The target was the cAMP-activated global transcriptional regulator CRP from Spirochaetota.

Target sequence: MSLCEIAEYDPEEPIVREGELDQHFFGIMEGTVAVSVRQDNGRDVFMCSLGAGDVFGEAGFFLNIKRTATVTSQGKTVTIRMKRTEITAILCDHPIAGNKILLVTIYGLLRKLKATNHELAYERRADMDQDDVDSMVNGLLGTD

Starting minibinder sequence: MPSLIDRLLDRLIRRHPNRRFHRFFRAYQRPGPDSPAIRAVASLIRYLLYRLQTRGRGGDPELRRQARRNGRIFLDFLAEEERRRR

The two are predicted to dock like this:
Amino acid sequence: MSLCEIAEYDPEEPIVREGELDQHFFGIMEGTVAVSVRQDNGRDVFMCSLGAGDVFGEAGFFLNIKRTATVTSQGKTVTIRMKRTEITAILCDHPIAGNKILLVTIYGLLRKLKATNHELAYERRADMDQDDVDSMVNGLLGTD
Amino acid sequence: MPSLIDRLLDRLIRRHPNRRFHRFFRAYQRPGPDSPAIRAVASLIRYLLYRLQTRGRGGDPELRRQARRNGRIFLDFLAEEERRRR
């Protein structure tokens, strides 16, 4: 019984599009992808690149929301992808692998937070007086 | 395909060797989404996701509220588990 599938993408091929309701979760085995967000003025803004070992699509799974960004293959990219039902089955029936998926997700999100800090420093400072939760989590996970 | 997932995860885990956090994960291998440890970790993931969205969406008070709620759930669970070690 397959719990995931291999999907390959050509350069410039969209993998997920902002605004779509899609519950696939992706892990990058090879290659790089670009993450971008459409602004109100219709321009796409590059947010970050992800490479081998990174994940994406986790927001749709954990928050059950539409895609918040477009992810496009930059070169030839190979991913593993899992449906919501497959992730749920892993968490239920294969807890060691499930814990590894959760850990990879956490580290990926921490890397994304670190990568955007300098562009969002204004918003970060506005929250500091009310963010004892942020301070405690950062101290635990070794983030600034 | 555990071997593919394991290889991907092991590569990423090597980059972030937070031993306290890894020990927490290894101790909680209960099956099912109803596990208190799994729910707490899911709350941590939701906290991180809401925090990312707040930084990109300029002060949405609902996103901030959800981030704080989920972060508190995780921290409360971790504090209780540390008390049990004594």

All structures and binding outcomes described here are computational predictions, and none has been measured.

## Variant 1

Leu12→Tyr/Arg46→Glu/Leu52→Tyr scored far below the starting design, which remained the baseline. Binder Leu12 had rested against target Val104, Leu52 against target Lys112 and Leu113, and Arg46 had hydrogen-bonded to the backbone of target Phe62. Glutamate cannot donate that bond, and the tyrosines may have crowded their sites, but the variant could not be placed reliably on the target.

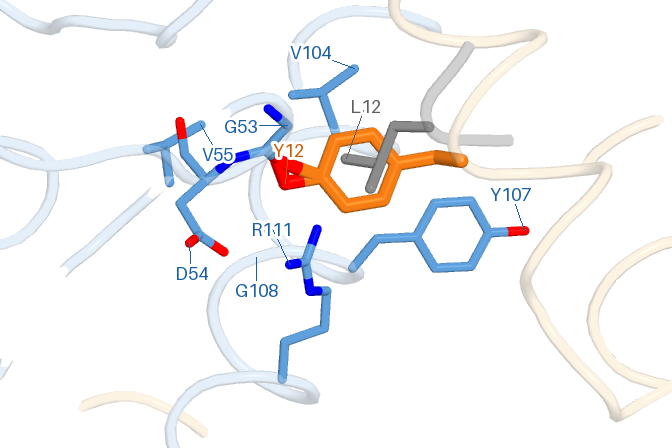
Leu12→Tyr near target Gly53, Val104 and Arg111, with the old side chain gray, the new one orange and target residues blue. Here and below, any dashes link polar atoms that lie close in one sampled model; the description keeps to bonds found in a majority of the models.

## Variant 2

The calculation disfavored Leu8→Ile/His16→Met/Phe74→Ile. In the binder's loop after helix 1, Met16 still met target Tyr107 but lacked histidine's backbone hydrogen bond to it. Binder Ile8 exchanged target Met29 for Cys4, and Ile74 lost target Leu140. The whole binder also shifted, obscuring each mutation's role.

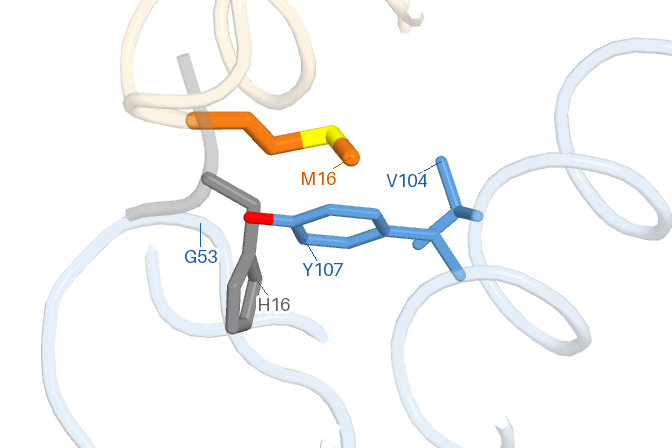
His16→Met with target Gly53, Val104 and Tyr107, the old binder superposed on the new pose.

## Variant 3

Asp10→Pro/Leu49→Phe/Leu52→Ala was predicted to be severely damaging, and no dependable complex emerged. Binder Leu49 had filled a site lined by target Glu58, Ala59, Phe62, Leu63 and Leu109, where phenylalanine may have been too bulky. Ala52 offered less surface to target Leu113, and proline probably disrupted binder helix 1.

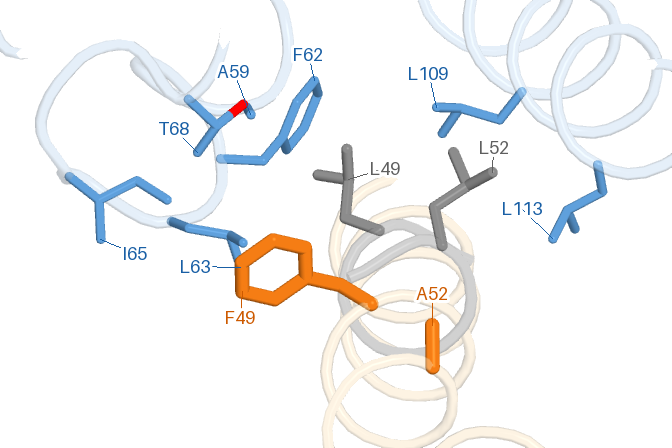
Leu49→Phe/Leu52→Ala superposed on the earlier pose, near target Phe62, Leu63, Leu109 and Leu113.

## Variant 4

His22→Trp/Gln29→Ile/Leu78→Met scored about level with the baseline and was not retained. In binder helix 2, Trp22 gave up the hydrogen bond to target Tyr107 but kept Leu103 and reached Lys100, while Ile29 moved from target Ile96 to Asn99. Binder Met78 added contact with target Met136. The new packing may have offset the losses.

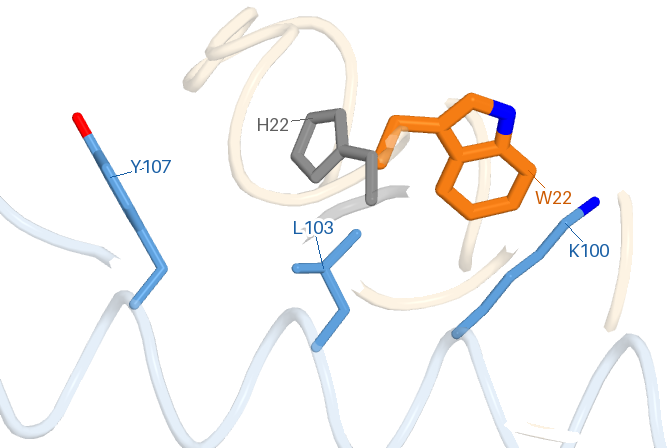
His22→Trp beside target Lys100, Leu103 and Tyr107.

## Variant 5

The predicted effect of Arg20→Glu/Gln29→Arg/Arg55→His was roughly neutral, leaving the baseline unchanged. Binder His55 preserved arginine's hydrogen bond to target Asn117 and its contact with Leu120. Binder positions 20 and 29 let go of target Leu140 and Ile96, respectively, suggesting that those contacts contributed little.

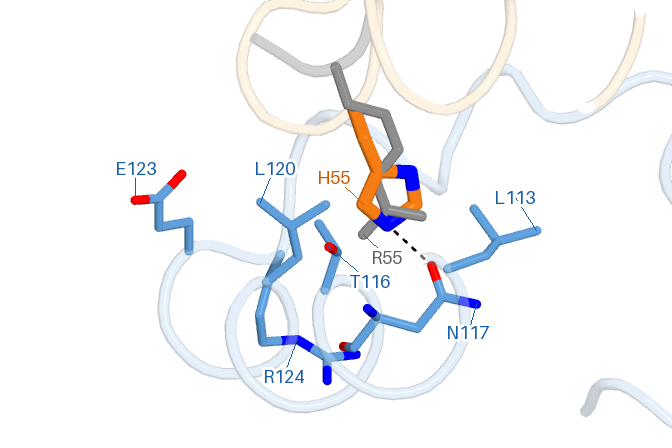
Arg55→His near target Thr116, Asn117 and Leu120.

## Variant 6

Phe25→Arg/Gln29→Val/Ile45→Ala gave a much poorer predicted binder, with no credible placement. Binder Phe25 and Ile45 had together covered a hydrophobic patch including target Phe62, Leu102, Leu103 and Ile106. Arginine would bring charge into this patch and alanine would leave a cavity, either of which could explain the decline.

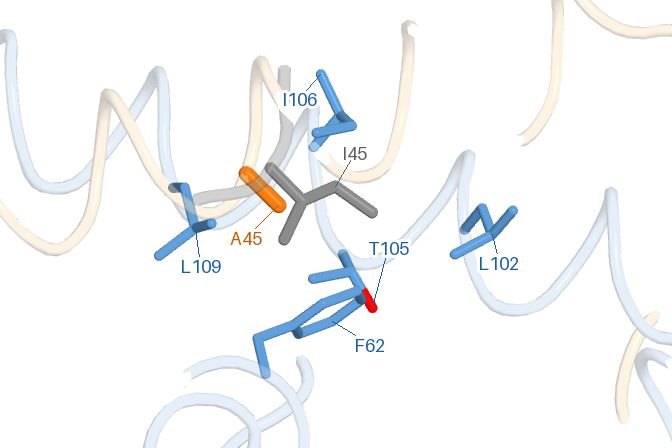
Ile45→Ala among target Phe62, Leu102, Thr105 and Ile106.

## Variant 7

Phe25→Trp/Pro31→Met/Leu44→Ile scored below the baseline. Binder Trp25 met target Lys100 and Leu103 but no longer Leu102 or Ile106. The pose shifted, and binder Phe21 lost target Ile106 and Leu141, perhaps because the larger ring displaced helix 2. Binder Ile44 added target Met136, whereas Met31 made no lasting contact.

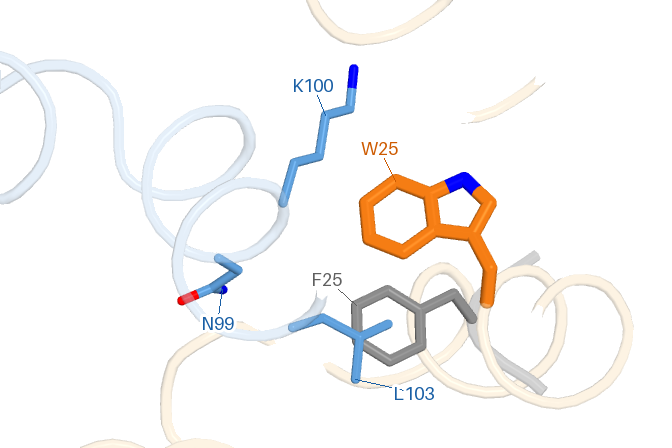
Phe25→Trp with target Asn99, Lys100 and Leu103, the old binder superposed on the new pose.

## Variant 8

His16→Tyr/Arg51→Ala/Arg64→Trp was strongly disfavored by the calculation, which left its position on the target uncertain. In binder helix 3, Arg51 had lain against target Leu113 and Asp134 and hydrogen-bonded to Asn138, a reach alanine lacks. This loss, or disturbance of binder His16's fit against target Tyr107, seemed a likelier cause than replacing the peripheral Arg64.

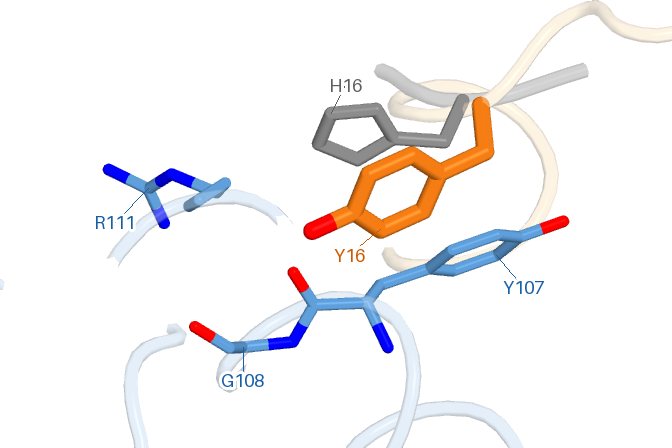
His16→Tyr superposed on the earlier pose, beside target Tyr107, Gly108 and Arg111.

## Variant 9

For Pro33→Ile/Leu52→Phe/Gly71→Leu, the predicted effect was negative. Binder Phe52 added target Leu109 to the leucine's contacts, and Leu71 engaged target Val133 and Met136. However, binder Ile33 lost target Cys92, and Phe21 lost target Leu103, Ile106 and Leu141. The extra bulk may have improved local packing at the expense of helix 2.

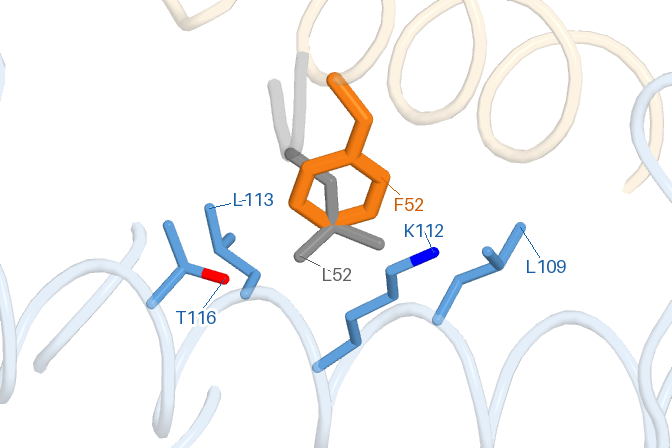
Leu52→Phe against target Leu109, Lys112 and Leu113.

## Variant 10

Leu8→Ala/His22→Tyr/Phe25→Tyr was predicted to be tolerated, without displacing the baseline. Binder Ala8 kept target Met29 but lost Ile80, and Tyr22 only grazed target Tyr107. Binder Tyr25 stayed against target Asn99 and Leu103, trading Leu102 and Ile106 for Lys100. A ring close to phenylalanine in size apparently sufficed there.

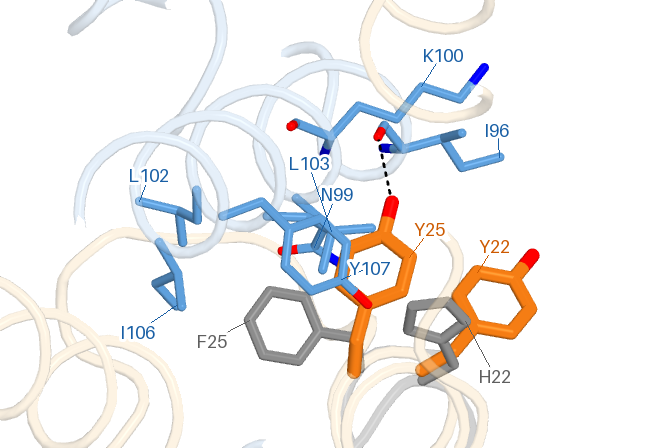
His22→Tyr/Phe25→Tyr near target Asn99, Lys100, Leu103 and Tyr107.

## Variant 11

Asn18→Gly/His22→Gln/Phe25→Tyr was a poorer predicted binder than the baseline. Binder Gly18 lost asparagine's hydrogen bond to the backbone of target Leu141, and Gln22 held neither target Leu103 nor Tyr107. Because binder Tyr25 had been tolerated in variant 10, the other two mutations were the likelier causes.

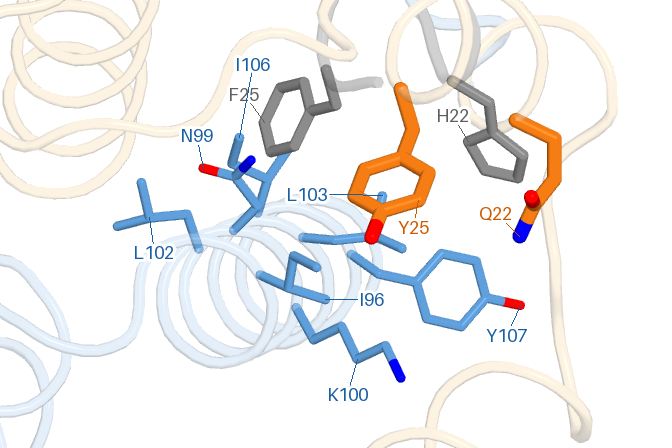
His22→Gln/Phe25→Tyr near target Asn99, Leu103 and Tyr107.

## Variant 12

His16→Phe/Gly32→Pro/Leu75→Ala was predicted to be damaging. Binder Phe16 touched target Leu103 and Tyr107 but lost the backbone hydrogen bond, while Pro32 stayed clear of the target. In binder helix 4, Ala75 retained target Met136 but not Val133 or Val137. This thinner packing may have loosened neighboring helix 3, where binder Arg51 lost its bond to target Asn138.

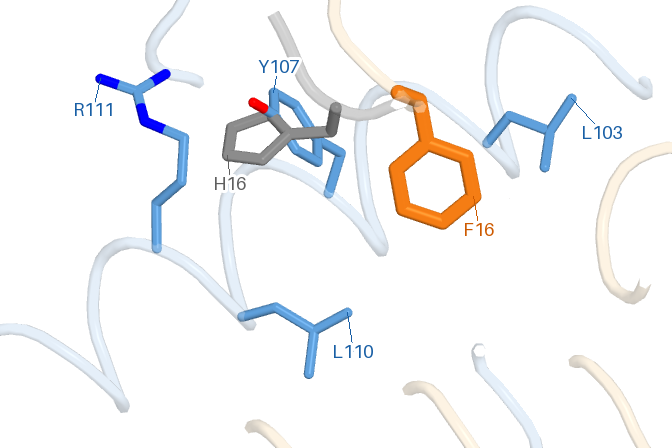
His16→Phe beside target Leu103, Tyr107 and Arg111.

## Variant 13

Leu4→Trp/Leu12→Ser/Gln29→Leu scored far above the baseline and replaced it, carrying all three mutations forward. Binder Leu4 had scarcely reached the target, whereas Trp4 spread over target Cys4, Ile80 and Met82. Binder Ser12 kept contact with target Val104 and added hydrogen bonds to Arg111 and the Gly53 backbone, suggesting a site suited to a small polar residue. Binder Leu29 made no persistent contact, so the gain probably arose in helix 1, although its two mutations were not tested separately.

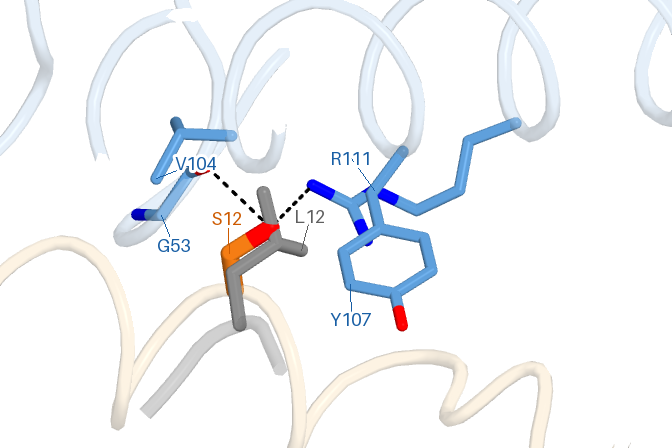
Leu12→Ser among target Gly53, Val104, Tyr107 and Arg111.

## Variant 14

Against the new baseline, Leu9→Pro/Phe24→Glu/Arg51→His had a strongly negative predicted effect, and no reliable complex was obtained. Proline probably distorted binder helix 1 where Leu9 had met target Lys100, Leu103 and Val104. Binder Glu24 would put a charge beside target Leu140, and His51 may have been too short to bond with target Asn138.

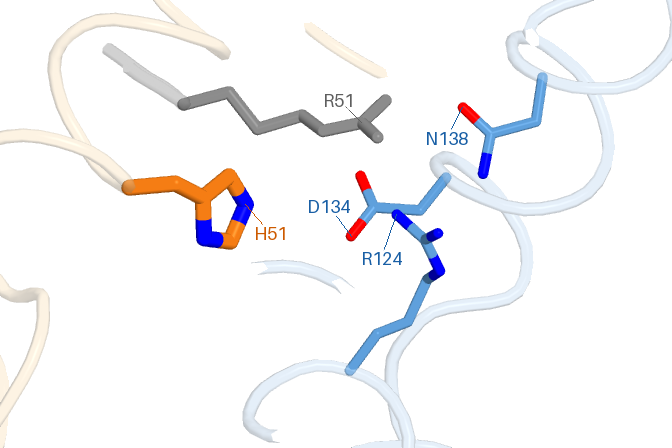
Arg51→His superposed on the earlier pose, near target Arg124, Asp134 and Asn138.

## Variant 15

The calculation heavily disfavored Leu52→Arg/Arg57→Glu/Phe74→Ala. In a shifted pose, binder Arg52 left target Lys112 and Leu113 for Val37 and the Thr68 backbone, possibly because its charge was unwelcome beside the lysine. Binder Ala74 lost target Leu140, and Ser12 lost its backbone bond to target Arg111. Binder position 57 had no stable contact before or after.

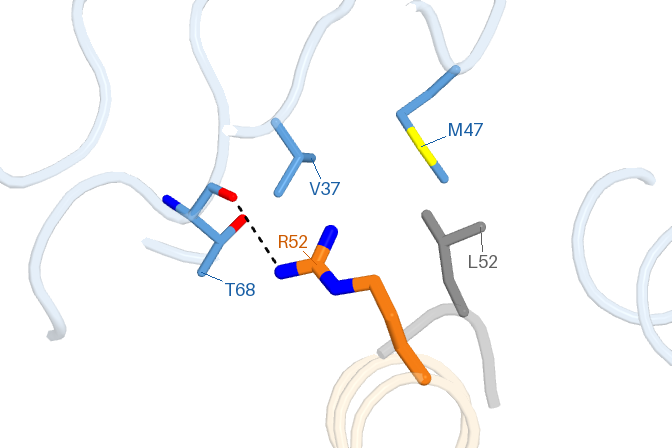
Leu52→Arg with target Val37, Met47 and Thr68, the old binder superposed on the new pose.

## Variant 16

Arg11→Gln/Arg51→Pro/Arg64→Met scored far below the baseline and could not be positioned with confidence. Binder Arg11 had hydrogen-bonded to the backbone of target Met29, while Arg64 had no consistent partner. Proline was the most plausible cause, since it would both strain binder helix 3 and remove Arg51's bond to target Asn138.

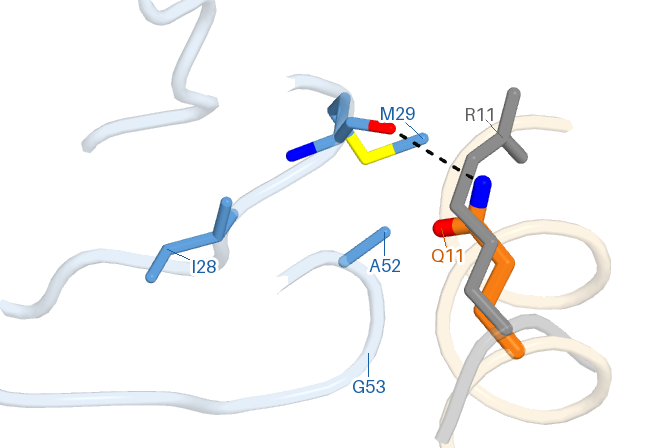
Arg11→Gln near target Met29, Ala52 and Gly53.

## Variant 17

Arg11→Ala/Arg30→Asn/Gln53→Leu was predicted to be advantageous and became the baseline. Binder Ala11 kept target Ala52 but lost Met29, suggesting that arginine's hydrogen bond was dispensable, and binder Arg7 now lay against that methionine. Binder Leu53 settled against target Thr68, which glutamine had only brushed, while Asn30 remained marginal. Elsewhere, binder Leu49 gained contact with target Phe62, and Arg55 formed a salt bridge with target Glu123. No single mutation could be credited.

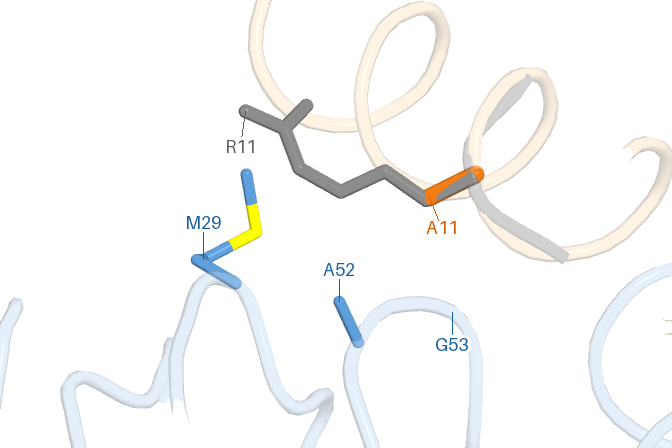
Arg11→Ala near target Met29, Ala52 and Gly53.

## Final design

Variant 17 was the best design overall and a far better predicted binder than the start. It carried Leu4→Trp/Arg11→Ala/Leu12→Ser/Gln29→Leu/Arg30→Asn/Gln53→Leu.

Final sequence: MPSWIDRLLDASIRRHPNRRFHRFFRAYLNPGPDSPAIRAVASLIRYLLYRLLTRGRGGDPELRRQARRNGRIFLDFLAEEERRRR

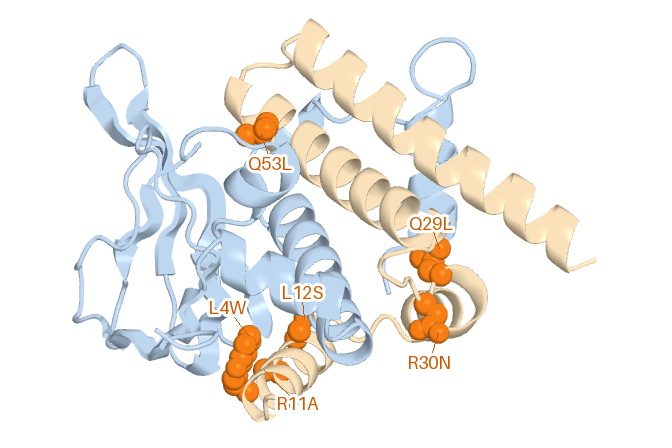
The final complex, with the target pale blue, the binder pale orange and side chains that differ from the start as orange spheres.

Because mutations were always combined, preferences at single positions remained inferences. The predictions favored a binder helix 1 with a large aromatic residue at position 4, against target Ile80 and Met82, and a small hydrogen-bonding residue at 12, beside target Gly53 and Arg111. They favored keeping a hydrophobic center, with binder Phe21, Phe25, Ile45, Leu49 and Leu52 covering target Phe62, Leu63 and the helix face from Leu103 to Leu113, and binder Phe74 and Leu75 covering the face from target Val133 to Leu140. Around this center, they favored the hydrogen-bonding binder residues Asn18 and Arg51, directed at target Leu141 and Asn138, and histidine at 16, against target Tyr107.

Binder positions 20, 29 and 55 appeared permissive, as did aromatic replacements at 22 and tyrosine at 25. The calculation disfavored variants that put proline into a helix, brought charge onto hydrophobic contacts, or cut binder Ile45, Phe74 or Leu75 back to alanine, as well as every variant that replaced binder His16, Arg51 or Leu52.